Target, the plasmid mobilization relaxosome protein MobC or a domain of it: MAERKRAIQLKFYVTEQERTLIEEKMKLLQTDNLGAYLRKMAIDGYIIQLDYTAVKEQTAEIQKVGVNVNQIAKRVNSTGNAYKEDLEEIKGALDKIWQLQRYTLSKLR

Starting binder, a 69-residue miniprotein: SEELLEIARRGIEIYKFLYENGLYPQMEIIKNIAILVFRIMGIDPEEIEKASTPEEVIEAMERLYNENQ

The two are predicted to dock like this:
Amino acid sequence: MAERKRAIQLKFYVTEQERTLIEEKMKLLQTDNLGAYLRKMAIDGYIIQLDYTAVKEQTAEIQKVGVNVNQIAKRVNSTGNAYKEDLEEIKGALDKIWQLQRYTLSKLR
Amino acid sequence: SEELLEIARRGIEIYKFLYENGLYPQMEIIKNIAILVFRIMGIDPEEIEKASTPEEVIEAMERLYNENQ
Repeated sequence: MAERKRAIQLKFYVTEQERTLIEEKMKLLQTDNLGAYLRKMAIDGYIIQLDYTAVKEQTAEIQKVGVNVNQIAKRVNSTGNAYKEDLEEIKGALDKIWQLQRYTLSKLR
Repeated sequence: SEELLEIARRGIEIYKFLYENGLYPQMEIIKNIAILVFRIMGIDPEEIEKASTPEEVIEAMERLYNENQ
């Protein structure tokens, strides 16, 4: 008679990049058991308290510039040049993201 | 140009922060910005594109930045 010690299934999707990064970390622990790895990281891993507001704002800014970067890349590929306004937009977005990072770091002290 | 180099430097610093804090989807966006900036500067970003780990990406970006300042 088989006894199931773990009766609850957790399901989630990952991107290809996420899968690769997970596999790389598993190599550092010299394991090929995904379930054991995920349980160890989720249960025994450090919980780092970041200011979620600053992290959420940083994430939103990065996602916003990501949309613009795709459009700018298409323009550069088709014309061979970048507009000055596009460069200024990228720089402004990166400066804002940088300020949010510095604010987050100040909370860790 | 000086403006493009400043953008690249800031992108590298942001990428490193995202890596240290496990914000993986955002890292791809920042990597693509760096690739675009180097391409606009006329610098071949192949080393960045071929990198398979975040550490290799950082090394590639820093090498291209340092060689062109």

The site is a mostly helical surface of the target, running roughly from Ile62 to Leu105, with Ala82 in a loop. The binder meets it mainly with its first two helices. All structures and binding effects here are computed predictions, not experimental measurements.

The binder's Glu3 grazes target Glu88 and Lys91, Ile33 rests on target Val65, Val69 and Leu94, and Leu36 on target Ile72 and Ala73. With Glu3→Ala, Ile33→Leu and Leu36→Gln, how would the binder fare? Likely worse than the starting design, which stays the working design. No reliable pose emerges. Polar glutamine may suit that nonpolar patch poorly, but three substitutions share the blame.

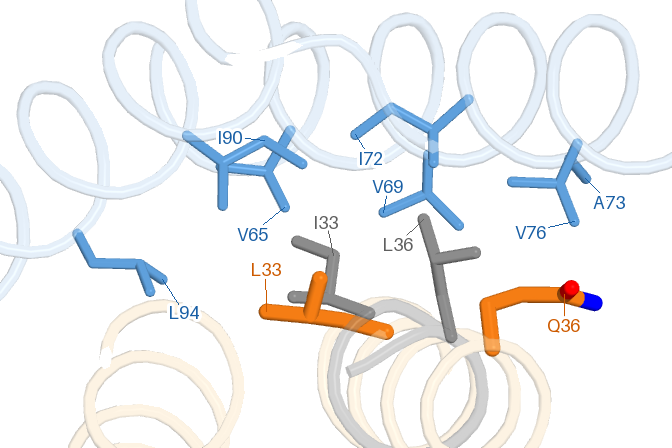
Ile33→Leu and Leu36→Gln near target Val69, Ile72 and Ala73, with old side chains gray, new ones orange and target residues blue. Each close-up shows one of several predicted models, with close polar atoms joined by dashes; some don't hold up in repeat predictions, and the text doesn't count them.

Binder Phe17 lies against target Gln58, Gln101 and Leu105, while Asn21 has no lasting contact. Do Phe17→Leu, Asn21→Asp and Leu36→Gly strengthen binding? No, predicted binding falls, and the placement is uncertain. Shrinking two contact side chains plausibly costs packing, and glycine can also loosen a helix.

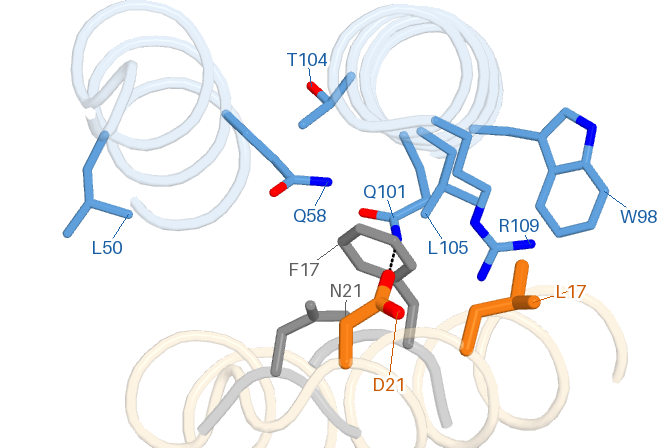
Phe17→Leu and Asn21→Asp with target Gln58, Gln101 and Leu105.

In the binder, Ile14 touches target Leu94, Ile97 and Gln101, and both Leu18 and Ile29 touch target Ile62. Where does a variant with Ile14→Gln, Leu18→Pro and Ile29→Val stand? Ahead in predicted binding, so it becomes the working design. The pose shifts: Gln14 hydrogen-bonds to the backbone of target Leu94 and packs against Leu94 and Trp98, while Pro18 only brushes Gln101. Val29 meets target Val65, Gly66 and Ile97, binder Ile30 reaches Ile97, and binder Glu3 forms a salt bridge with Lys91, though near the like-charged Glu88. Smaller side chains may let the helices reseat, but no single substitution can be credited.

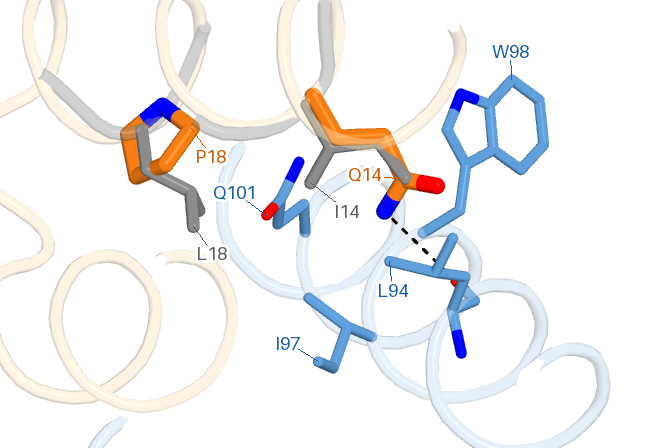
Ile14→Gln and Leu18→Pro with target Leu94, Trp98 and Gln101, the old binder laid onto the new pose.

Binder Ile7 packs against target Lys91, Gly11 skims target Leu94, and Gln14 has its new hydrogen bond. Would Ile7→Tyr, Gly11→Gln and Gln14→Met be a step backward? Yes, a large one in the prediction, with no dependable pose. Extra bulk along one helix face may crowd the target.

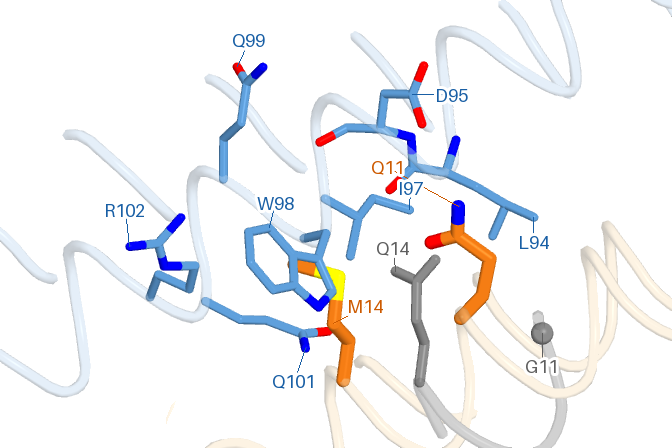
Gln14→Met and Gly11→Gln near target Leu94 and Trp98, the variant laid onto the earlier design's pose.

Binder Phe17 now covers target Gln101 and Leu105, loop residue Gly22 has no steady partner, and Val29 sits by target Gly66. Is the binder improved by Phe17→Lys, Gly22→Leu and Val29→Ser? It appears not; predicted binding worsens greatly. In a different pose, Leu22 finds target Tyr52 and Val55, but Lys17 holds nothing and Ser29 hardly reaches Ile62. Losing two hydrophobic contacts probably outweighs gaining one.

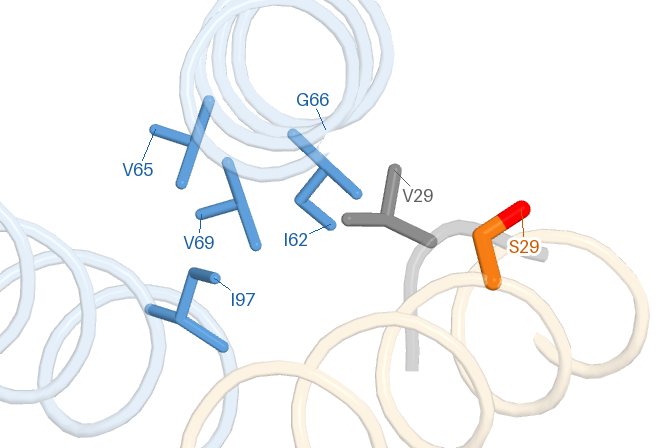
Val29→Ser with target Ile62, Val65, Gly66 and Ile97.

Binder Pro18 brushes target Gln101, and Leu36 nestles among target Ile72, Ala73, Val76 and Ile90. How would Pro18→Lys with Leu36→Phe fare? Likely far worse than the working design. No pose is trustworthy. The ring may be too big for leucine's niche, though the lysine could also matter.

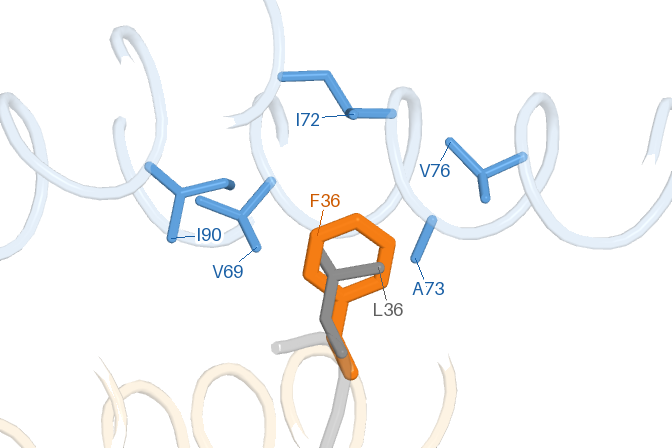
Leu36→Phe with target Ile72, Ala73, Val76 and Ile90.

Binder Gln14 contacts target Leu94 and Trp98, whereas Tyr24 makes no stable contact. Do Gln14→Val and Tyr24→Asn help? No, predicted binding stays about the same, and neither is kept. Val14 packs against target Leu94, Ile97 and Trp98, with a backbone hydrogen bond to Gln101, while Asn24 stays free. The pose shifts and binder Glu3 loses its salt bridge, so gains and losses may cancel.

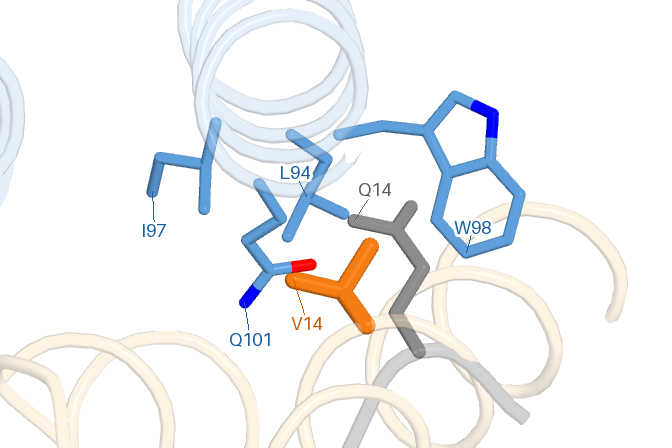
Gln14→Val with target Leu94, Ile97, Trp98 and Gln101.

Binder Arg10 leans on target Leu94 and pairs with target Asp95. Where does the Arg10→Asn variant stand? Behind the working design, by prediction. Asn10 still touches Leu94, but a short, neutral side chain cannot make the salt bridge, which is the likely cost.

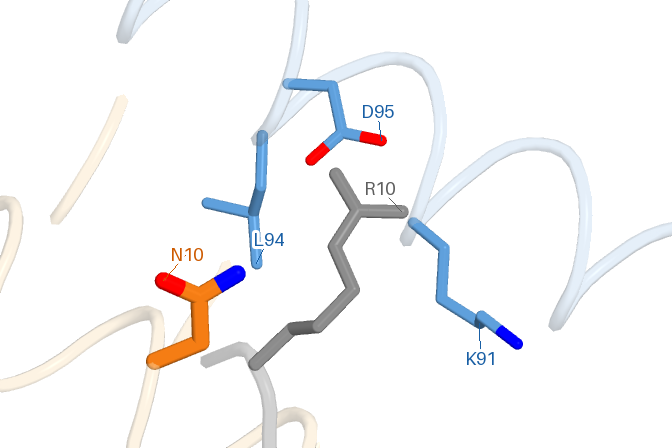
Arg10→Asn with target Lys91, Leu94 and Asp95.

Leu23, in a binder loop, just reaches target Thr104, and Tyr24 has no regular partner. Would Leu23→Met and Tyr24→Lys be a step backward? No, a predicted step forward, and both enter the working design. Met23 packs against Thr104, perhaps thanks to its longer, flexible chain. Lys24 makes no steady contact, though an indirect contribution remains possible.

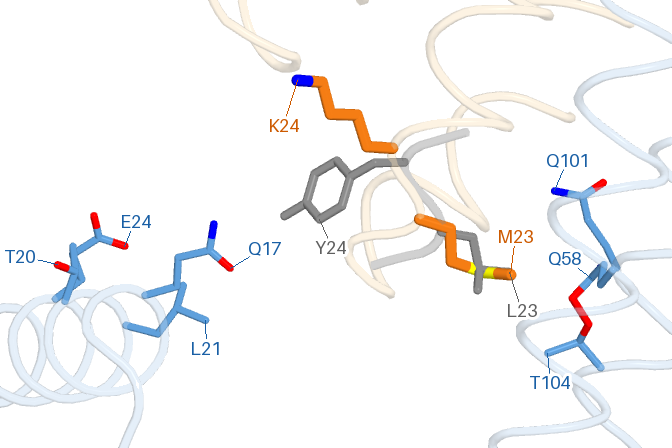
Leu23→Met and Tyr24→Lys with target Gln58, Gln101 and Thr104.

Binder Gln26 rests on target Ile62, and Pro18 is at the edge of target Gln101. Is the binder improved by Pro18→Ile and Gln26→Glu? It appears not; modelled binding drops sharply. Ile18 packs against Gln101 and Glu26 against Ile62 and Ile97, while binder Val29 loses target Val65. Placing a charge between two isoleucines may be costly, or replacing proline may disturb the fit.

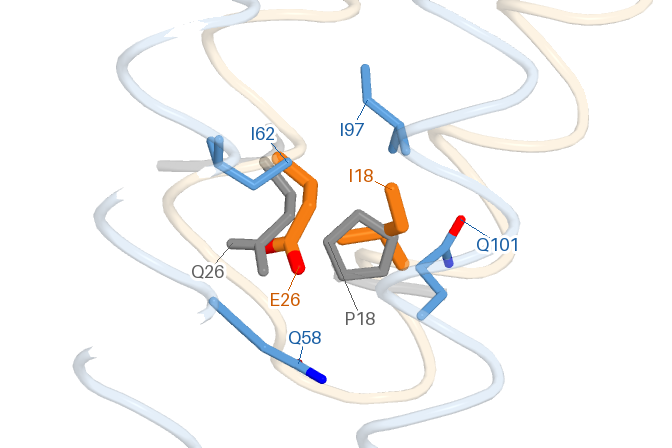
Gln26→Glu and Pro18→Ile with target Ile62, Ile97 and Gln101.

Binder Phe17 still lies across target Gln101 and Leu105. How would the binder fare with Phe17→Met alone? Likely worse than the working design. Met17 touches the same pair, so the contacts do not explain the loss. A flat, rigid ring may simply cover them better.

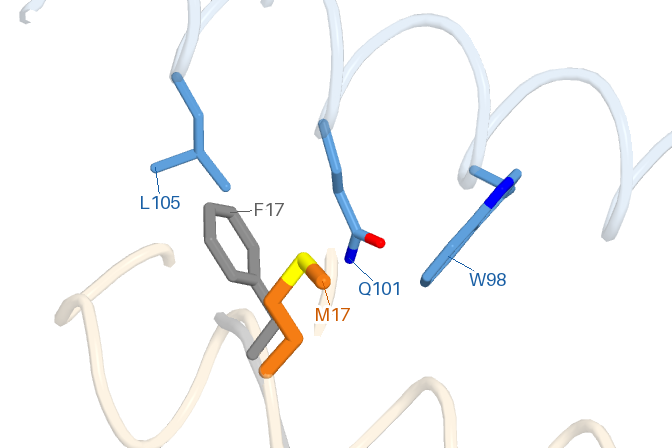
Phe17→Met with target Trp98, Gln101 and Leu105.

Binder Glu3 pairs with target Lys91, Val29 contacts target Val65, Gly66 and Ile97, and Ile30 also meets Ile97. Do Glu3→Asp, Val29→Ile and Ile30→Asn tighten binding? No, it is predicted to be much weaker, with no settled pose. Polar asparagine beside Ile97 is one suspect, and a larger side chain against Gly66 is another.

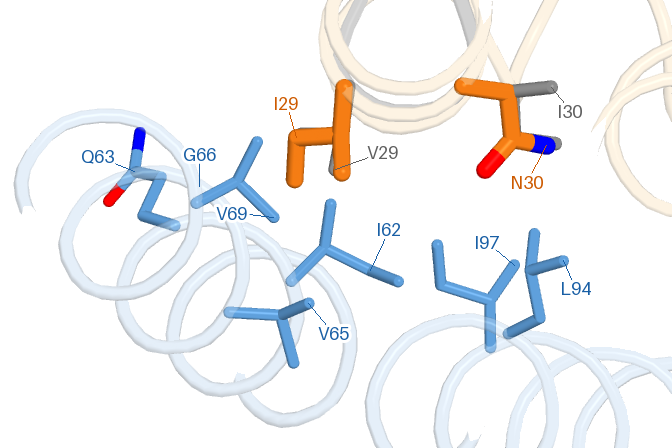
Val29→Ile and Ile30→Asn near target Val65, Gly66 and Ile97, the variant laid onto the earlier design's pose.

Binder Arg10 holds target Asp95, Val29 faces target Gly66, and Leu36 fills the niche by target Ile72. Where does a variant with Arg10→Asn, Val29→Leu and Leu36→Ile stand? Far behind in predicted binding, and without a credible pose. Asn10 was already unfavorable alone, and reshaping two packed side chains probably adds to the damage.

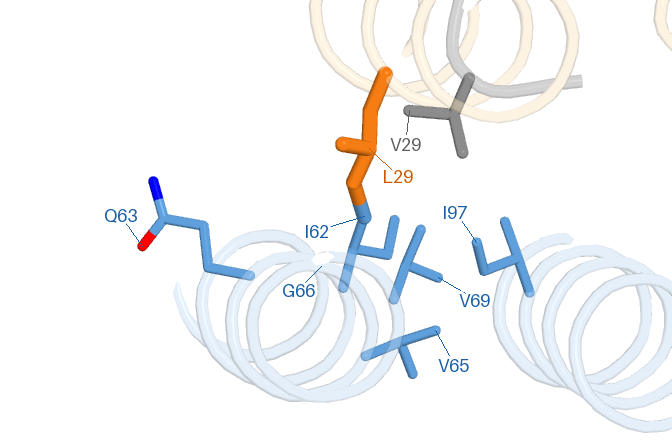
Val29→Leu with target Val65, Gly66 and Ile97.

Binder Gln14 sits against target Leu94 and Trp98, and Ile33 against target Val69 and Leu94. Would Gln14→Arg and Ile33→Phe be a step backward? Yes, computed binding worsens greatly, and the binder cannot be placed with confidence. Both residues grow beside Leu94, so crowding is plausible.

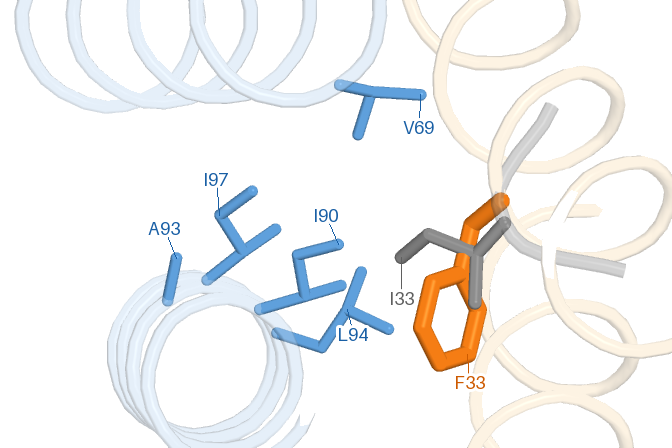
Ile33→Phe with target Val69, Ile90 and Leu94.

Binder Gln14 offers target Leu94 both packing and a hydrogen bond. Is the binder improved by Gln14→Leu alone? It appears so in the prediction, and Leu14 joins the working design. It keeps the packing against target Leu94 and Trp98 and trades the old bond for a backbone hydrogen bond to Gln101. Binder Ile7 gains Leu94 and Gln26 hydrogen-bonds to Gln101, although Met23 loses Thr104 and Val29 loses Ile97. Leucine probably suits these nonpolar neighbors better than an amide, while remaining similar in size.

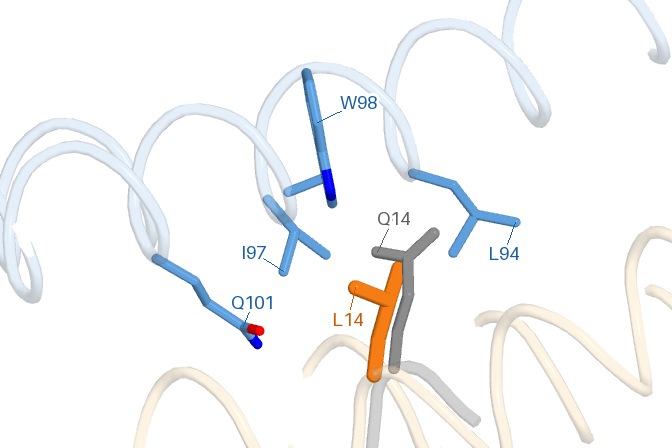
Gln14→Leu with target Leu94, Ile97, Trp98 and Gln101.

Binder Glu3 bridges to target Lys91, and Leu14 packs against target Leu94 and Trp98. How would Glu3→Asn with Leu14→Phe fare? Likely far worse than the working design. Asn3 has no lasting contact, Phe14 keeps the packing but loses the bond to Gln101, and binder Arg10 slips off Leu94. The lost salt bridge and the bulkier ring may both contribute.

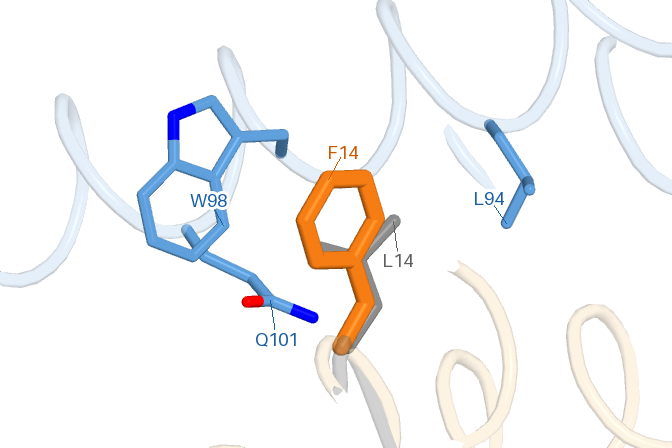
Leu14→Phe with target Leu94, Trp98 and Gln101.

The best design carries Leu14, Pro18, Met23, Lys24 and Val29. Its interface is confidently modelled, and it is predicted to bind far better than the start.

Final binder: SEELLEIARRGIELYKFPYENGMKPQMEVIKNIAILVFRIMGIDPEEIEKASTPEEVIEAMERLYNENQ

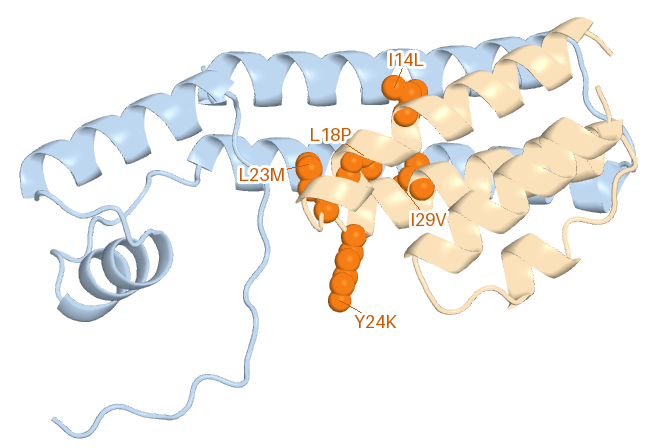
The whole final complex, with the target pale blue, the binder pale orange and side chains that differ from the start as orange spheres.

For this target, the predictions favor a hydrophobic face of mostly medium-sized side chains with a few polar partners. Single substitutions give the clearest evidence: leucine at binder position 14 against target Leu94 and Trp98, phenylalanine at 17 over Gln101 and Leu105, and arginine at 10 for Asp95.

Less directly, they favor a compact valine at binder position 29 facing target Gly66, isoleucines at 30 and 33 against Ile97, Val69 and Leu94, and leucine at 36 among Ile72, Ala73, Val76 and Ile90. Binder Gln26 and Glu3 supply partners for target Gln101 and Lys91. Pro18, Met23 and Lys24 arrived in combinations, so their individual worth is unknown.

The predictions discourage losing the salt bridges, adding aromatic bulk at binder positions 14, 33 or 36, and putting polar side chains at 17, 29, 30 or 36, though most of these warnings come from variants with several substitutions.